Review of a nanobody against an archaeal UspA domain

The starting design was a 113-residue nanobody set against a helix and nearby loops of a UspA domain-containing protein from a Candidatus Bathyarchaeota archaeon. All structures and outcomes here were computed, and none was measured in an experiment.

Target sequence: MKEGMKILVAYDGSTHADNALGEAVELARRFNGSTEVVHCSWEESEASSRELLNKKKEVLEEAGVKYTLRDERTERPGPRLVTIADYEGFDLVVMGTRGLGAARSLILGSVSSHVIEKCELPVLVVK

Starting nanobody: QVQLQESGGGLVQAGGSLRLSCAASGNFISSNSFGWYRQAPGKEREFVAAIDPEGDANYADSVKGRFTISRDNAKNTVYLQMNSLKPEDTAVYYCASGGPRYWGQGTQVTVSS

In silico complex, binder last:
Amino acid sequence: MKEGMKILVAYDGSTHADNALGEAVELARRFNGSTEVVHCSWEESEASSRELLNKKKEVLEEAGVKYTLRDERTERPGPRLVTIADYEGFDLVVMGTRGLGAARSLILGSVSSHVIEKCELPVLVVK
Amino acid sequence: QVQLQESGGGLVQAGGSLRLSCAASGNFISSNSFGWYRQAPGKEREFVAAIDPEGDANYADSVKGRFTISRDNAKNTVYLQMNSLKPEDTAVYYCASGGPRYWGQGTQVTVSS
């Protein structure tokens, strides 16, 4: 981990995503870094997506970390997150092992599996 | 090893348009993402746009609505269509790929007022 690291947090409102956000905040605090919290949506309205992200604003501000809340409209969250991570100057991706709707029998959800396979950055998956 | 070659840069008046091309060697193109970056004098290189193998694109806020990245896998070429150019778009533009690990040599874009 490096001083001033920029962390991409994939966030869908799931319990695993909340845990992932908490770990990312602790890393950002320790290394004087920043977090960009990205929600990828397609079927949800832009207002609903923004509301989901805004619920995390108080947590982020209370922790005192630099942050950005980012709504991305895409049918393909895995590929979009990889492109953002690899090309927009991030140092680390932090995400839950599974998202909303993933079968409980799976070790990893489809989005986390894709990011682990394709992303060039370190990926921290959080239960 | 991939080689990337940019072309299409030049001098254009504000409000004008240019299309940059990035040709890739080998059979690298169809399975990889590409990015465009730019570097103005005295500034750090900054992200402009990226496109994945399926054609899904994302952009820096400063260029959204004015620039379009696209790809032609049959020609092993990635494009950057730049419309409504402003003097602040003046920079050397670089094509990059592989996460990125591979960089072109750059093409100069100069936007005069």

Numbering runs sequentially along each chain, not by an antibody scheme. Binder S33, Y37, F47, A50 and P100 surrounded the target's helical Y87, with hydrogen bonds from S33, Y37 and G98. In CDR2, D52 and D56 formed salt bridges with target R76 and R80, E54 lay against R76, and N58 hydrogen-bonded to target E88. In CDR3, R101 paired with target E120. Each variant made one swap in the incumbent, the best design up to that point.

Variant 1. Carrying N58->L, the binder was predicted to bind better than the starting design. Leucine gave up this CDR2 position's hydrogen bond to target E88 and instead packed against T83, I84 and E88. Covering that partly nonpolar patch probably outweighed the lost bond, as well as the loss of binder G98's backbone bond to target Y87. This variant became the incumbent.

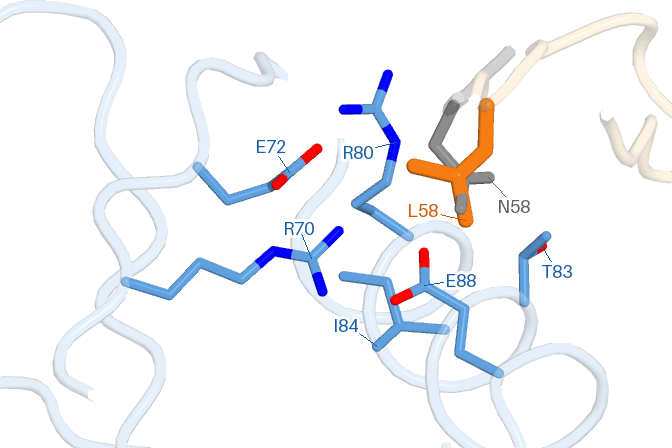
N58->L near target T83, I84 and E88, with the old side chain gray, the new one orange and target residues blue. The close-ups each come from a single predicted structure, whose polar contacts are dashed; the text goes by what most predictions agree on, which may be fewer bonds.

Variant 2. With G35->I in place, the binder appeared in the model to fall far short of the incumbent. The CDR1 glycine had only grazed target Y87, and isoleucine yielded no reliable pose. A branched side chain may have taken space that the tyrosine needed.

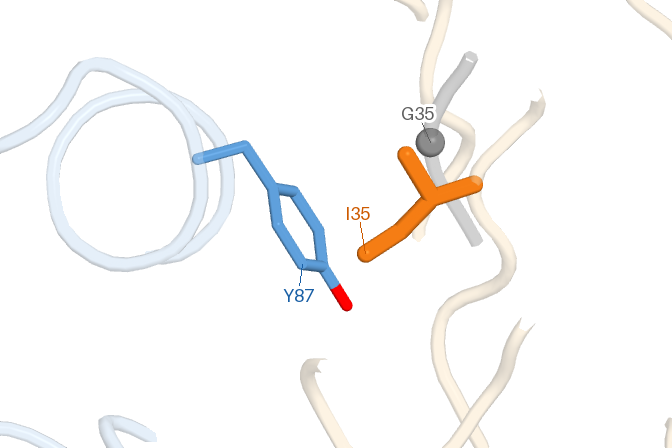
G35->I beside target Y87.

Variant 3. D56->T was a large predicted impairment. Threonine still touched and hydrogen-bonded to target R80, but could not keep the salt bridge. Binder D52 also lost its bridge to target R76, and F47 and P100 lost packing. New contacts with target T83 and Y87 did not compensate, suggesting that the charge pairs mattered more.

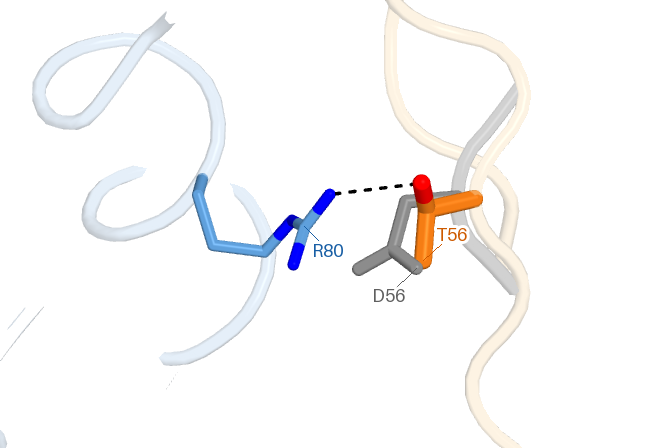
D56->T beside target R80, with the old binder laid onto the new pose.

Variant 4. For predicted binding, R101->F was strongly detrimental. In this comparison both side chains only brushed target E120, and binder F34 even gained a backbone bond to target Y87. The contacts did not explain the drop, though losing a positive charge near the glutamate may have contributed.

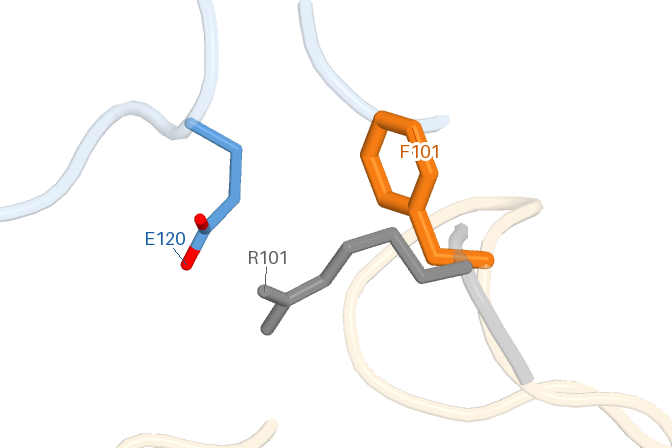
R101->F near target E120.

Variant 5. Carrying G35->Y, the binder was severely impaired in modelled binding. Glycine's light touch on target Y87 gave way to a complex that could not be placed with confidence. As with isoleucine, crowding was a plausible cause.

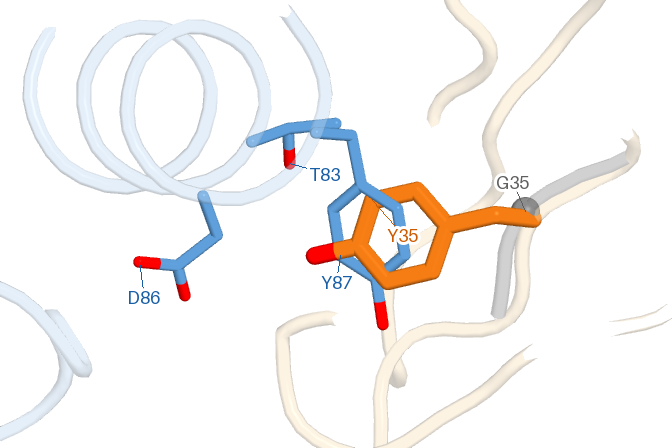
G35->Y near target T83, D86 and Y87, with the variant laid onto the earlier design's pose.

Variant 6. With D56->S in place, the binder was predicted to underperform the incumbent. Serine scarcely reached target R80, and the bridge from binder D52 to target R76 disappeared again. Binder E54 took up a bridge to R76, which may explain why this cost less than threonine, although other contacts shifted too.

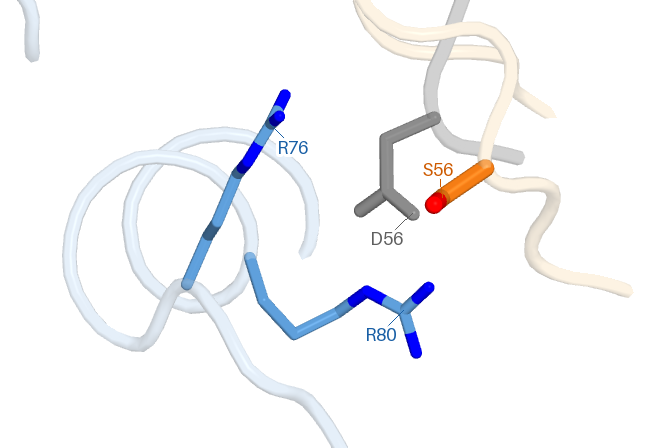
D56->S near target R76 and R80.

Variant 7. D52->Y was, by computation, a large impairment. The CDR2 aspartate had paired with target R76, whereas tyrosine left no dependable pose. The swap removed charge and added bulk at once, and either could have been responsible.

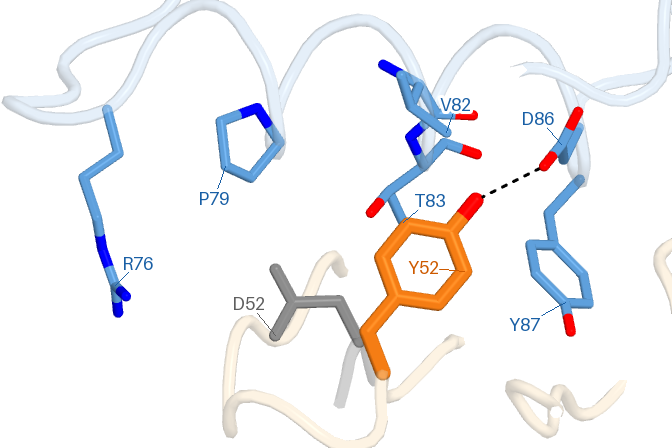
D52->Y near target R76, P79, T83 and Y87.

Variant 8. For predicted binding, P100->Q was beneficial. The CDR3 proline had rested on target Y87, while glutamine only skimmed D86, Y87 and G89. The new contacts arose elsewhere: binder S33 added a hydrogen bond to Y87, and F34 and G99 added backbone bonds to it. Removing proline's constraint may have let the loops settle around the tyrosine. This variant became the incumbent, carrying N58->L/P100->Q.

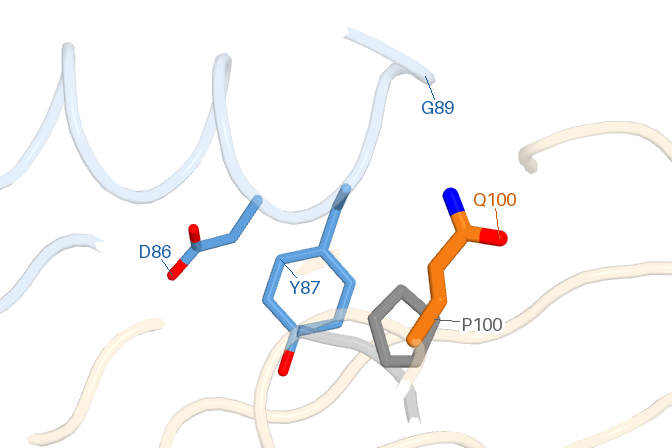
P100->Q beside target D86, Y87 and G89.

Variant 9. Carrying F28->Y, the binder was essentially unchanged in predicted binding. Neither ring at this CDR1 position made lasting contact with the target, so the added hydroxyl had no evident partner there. The swap was not kept.

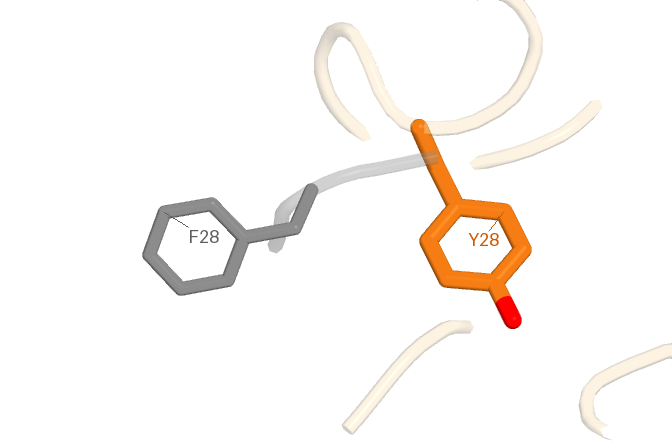
F28->Y, with the old binder laid onto the new pose and no target residue close enough to draw.

Variant 10. With I29->F in place, the binder appeared in the model to match the incumbent. This CDR1 position stayed clear of the target before and after, and apparently tolerated the larger side chain. The incumbent stood.

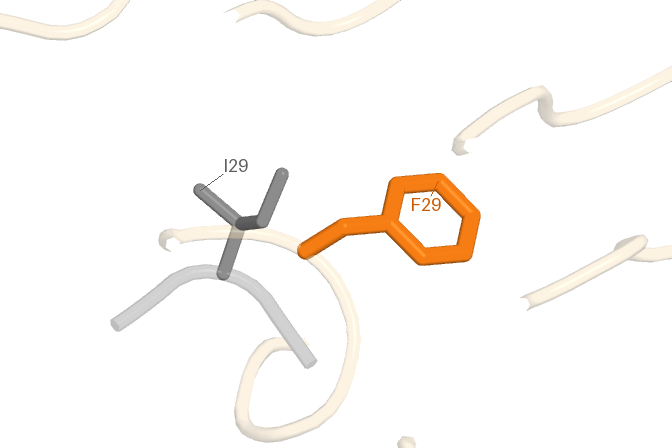
I29->F, with no target residue close enough to draw.

Variant 11. G35->S was a large predicted impairment. Even this small side chain, replacing the glycine next to target Y87, left no trustworthy pose. With isoleucine and tyrosine faring alike, the position seemed to need glycine itself, whether for space or for backbone freedom.

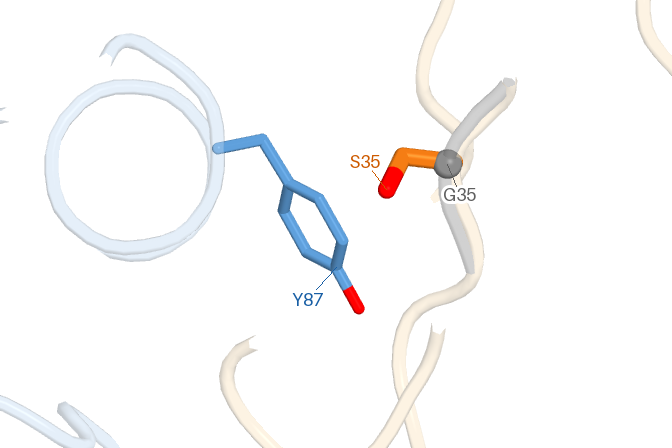
G35->S beside target Y87, with the variant laid onto the earlier design's pose.

Variant 12. For predicted binding, S30->A was about neutral. Neither residue engaged the target consistently from this part of CDR1, so removing the hydroxyl cost no contact. The serine was retained.

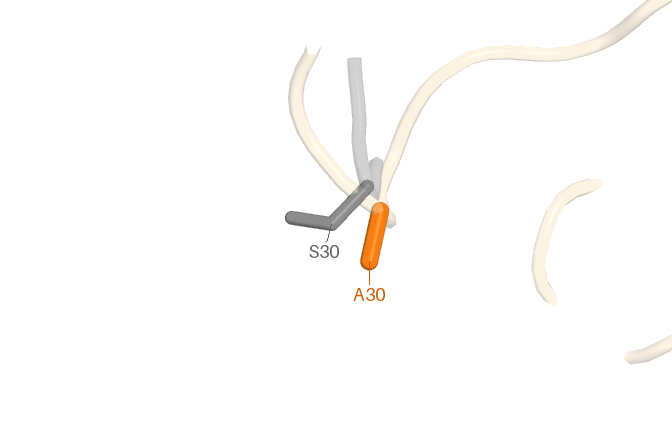
S30->A, with no target residue close enough to draw.

Variant 13. Carrying F34->Q, the binder was impaired in modelled binding. The backbone bond to target Y87 survived, so the contacts offered no explanation. This side chain usually points into a nanobody's core, where a polar replacement could have loosened the support for CDR1.

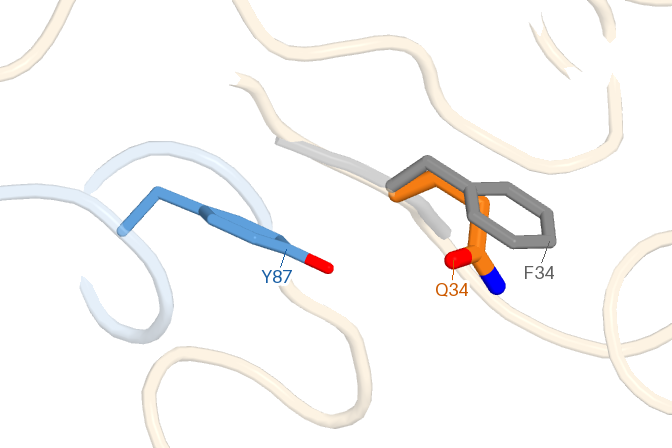
F34->Q near target Y87.

Variant 14. With D56->Y in place, the binder was predicted to underperform the incumbent by a wide margin. Tyrosine lost the bridge to target R80 and found no stable contact of its own. Also gone were binder D52's bridge to target R76, a bond from S33 to target Y87, and F47's packing on target E88. The damage thus seemed to spread across the interface.

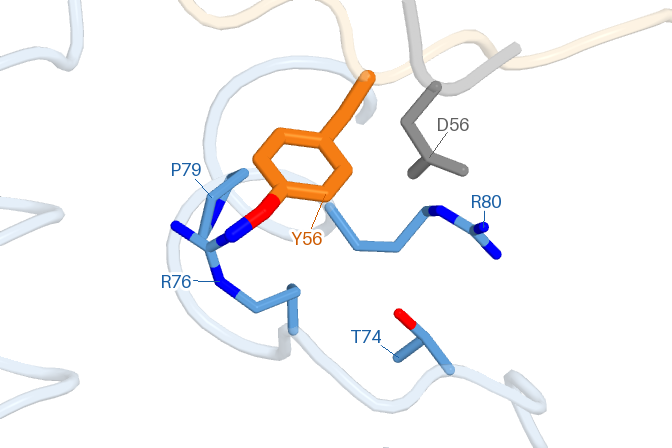
D56->Y near target R76, P79 and R80.

Variant 15. D56->P was a large computed impairment. Proline lay against target R80 and bonded to it through the backbone, but offered no charge. Binder D52 traded its bridge to target R76 for a hydrogen bond to T83, and E54 gained packing on target P79. Every replacement of D56 had now broken both original CDR2 bridges, suggesting that this aspartate also helped position D52.

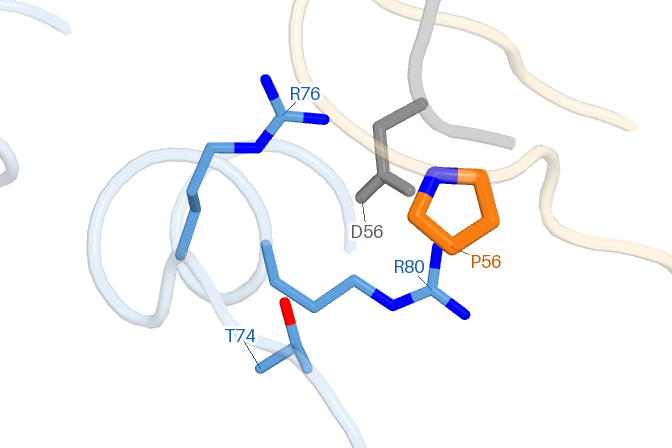
D56->P near target T74, R76 and R80.

Variant 16. For predicted binding, L58->M was detrimental. Methionine touched the same target residues as leucine, T83, I84 and E88, so the contacts did not separate them. The more compact, less flexible leucine may simply have fitted better.

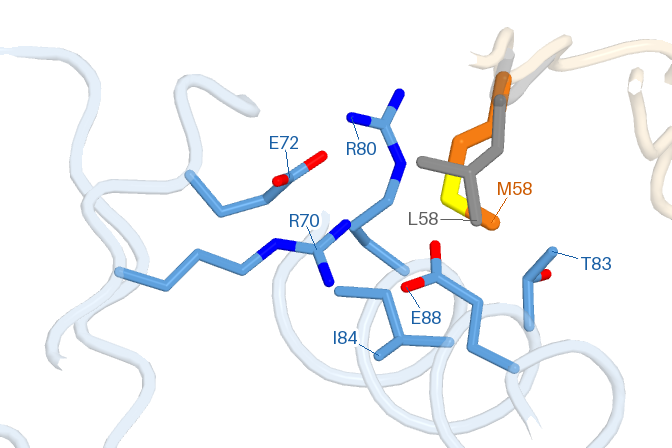
L58->M near target T83, I84 and E88.

Variant 17. Carrying L58->R, the binder was greatly impaired in predicted binding. Arginine formed salt bridges with target E72 and E88 and packed on R80 and I84, but lost leucine's contact with T83. It also brought positive charge close to target R70 and R80. That repulsion, with the loss of a snug nonpolar fit, probably outweighed the new bridges.

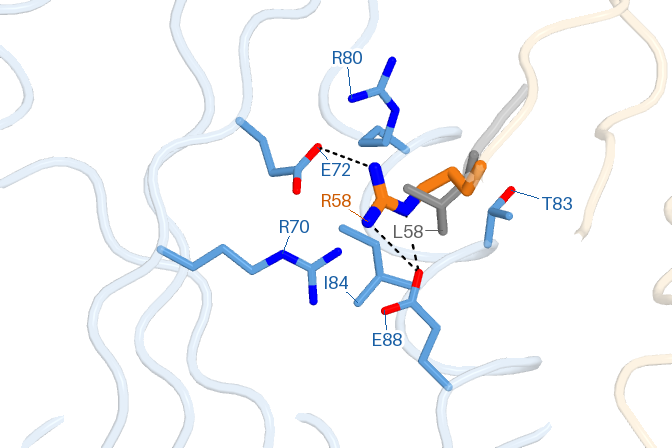
L58->R among target R70, E72, R80, I84 and E88.

Variant 18. With G98->Y in place, the binder appeared in the model to underperform the incumbent. The CDR3 tyrosine made only the same glancing contacts with target Y87 and E120 as glycine, while binder F34 lost its backbone bond to Y87. The bulk probably disturbed the pocket without adding useful packing.

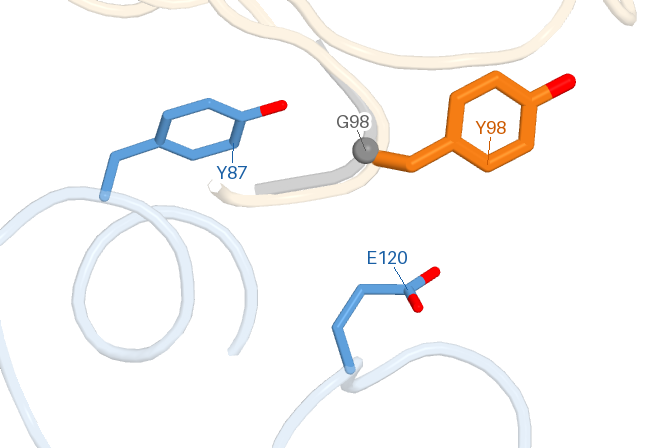
G98->Y near target Y87 and E120.

Variant 19. E54->Q was a predicted wash. Glutamine kept this CDR2 position's packing on target R76 and added a hydrogen bond to it. The glutamate's charge seemed dispensable, perhaps because binder D52 already paired with that arginine. The incumbent stood.

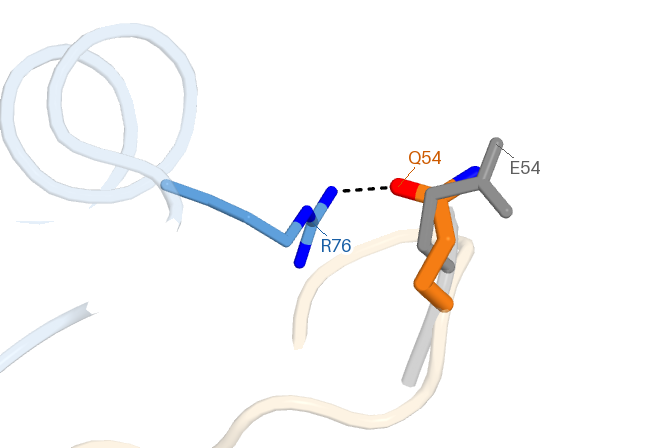
E54->Q beside target R76.

The best design overall was variant 8, N58->L/P100->Q. It was predicted to bind far better than the start, although its modelled interface was only moderately confident.

Final nanobody: QVQLQESGGGLVQAGGSLRLSCAASGNFISSNSFGWYRQAPGKEREFVAAIDPEGDALYADSVKGRFTISRDNAKNTVYLQMNSLKPEDTAVYYCASGGQRYWGQGTQVTVSS

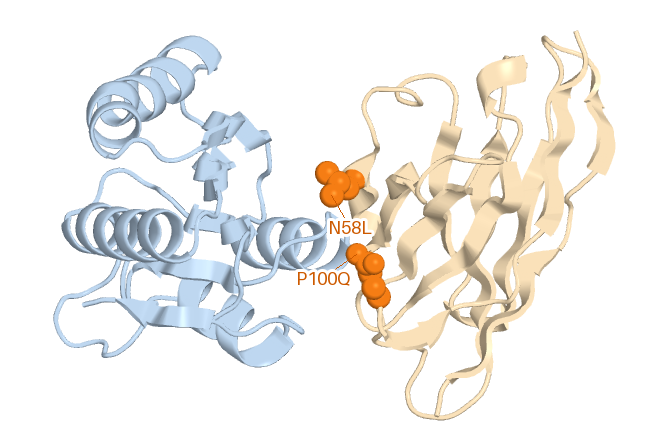
The final complex, with the target pale blue, the binder pale orange and the side chains changed by N58->L/P100->Q as orange spheres.

For this target, the predictions favored a close-fitting pocket around its Y87. Binder S33, Y37, F47 and A50 lined that pocket, and S33, F34, Y37 and G99 supplied hydrogen bonds, though the four lining residues were never varied. Glycine was preferred at binder positions 35 and 98, phenylalanine over glutamine at 34, and glutamine over proline at 100. Facing the target's R76 and R80, the models favored aspartates at binder positions 52 and 56. Against its T83, I84 and E88 they favored compact, nonpolar leucine at 58, and near its E120, arginine over phenylalanine at 101.

The predictions argued against any side chain at binder position 35, added bulk at 98, neutral replacements for either aspartate, and positive charge at 58. Binder positions 28, 29, 30 and 54 tolerated the swaps tried but offered no predicted gain.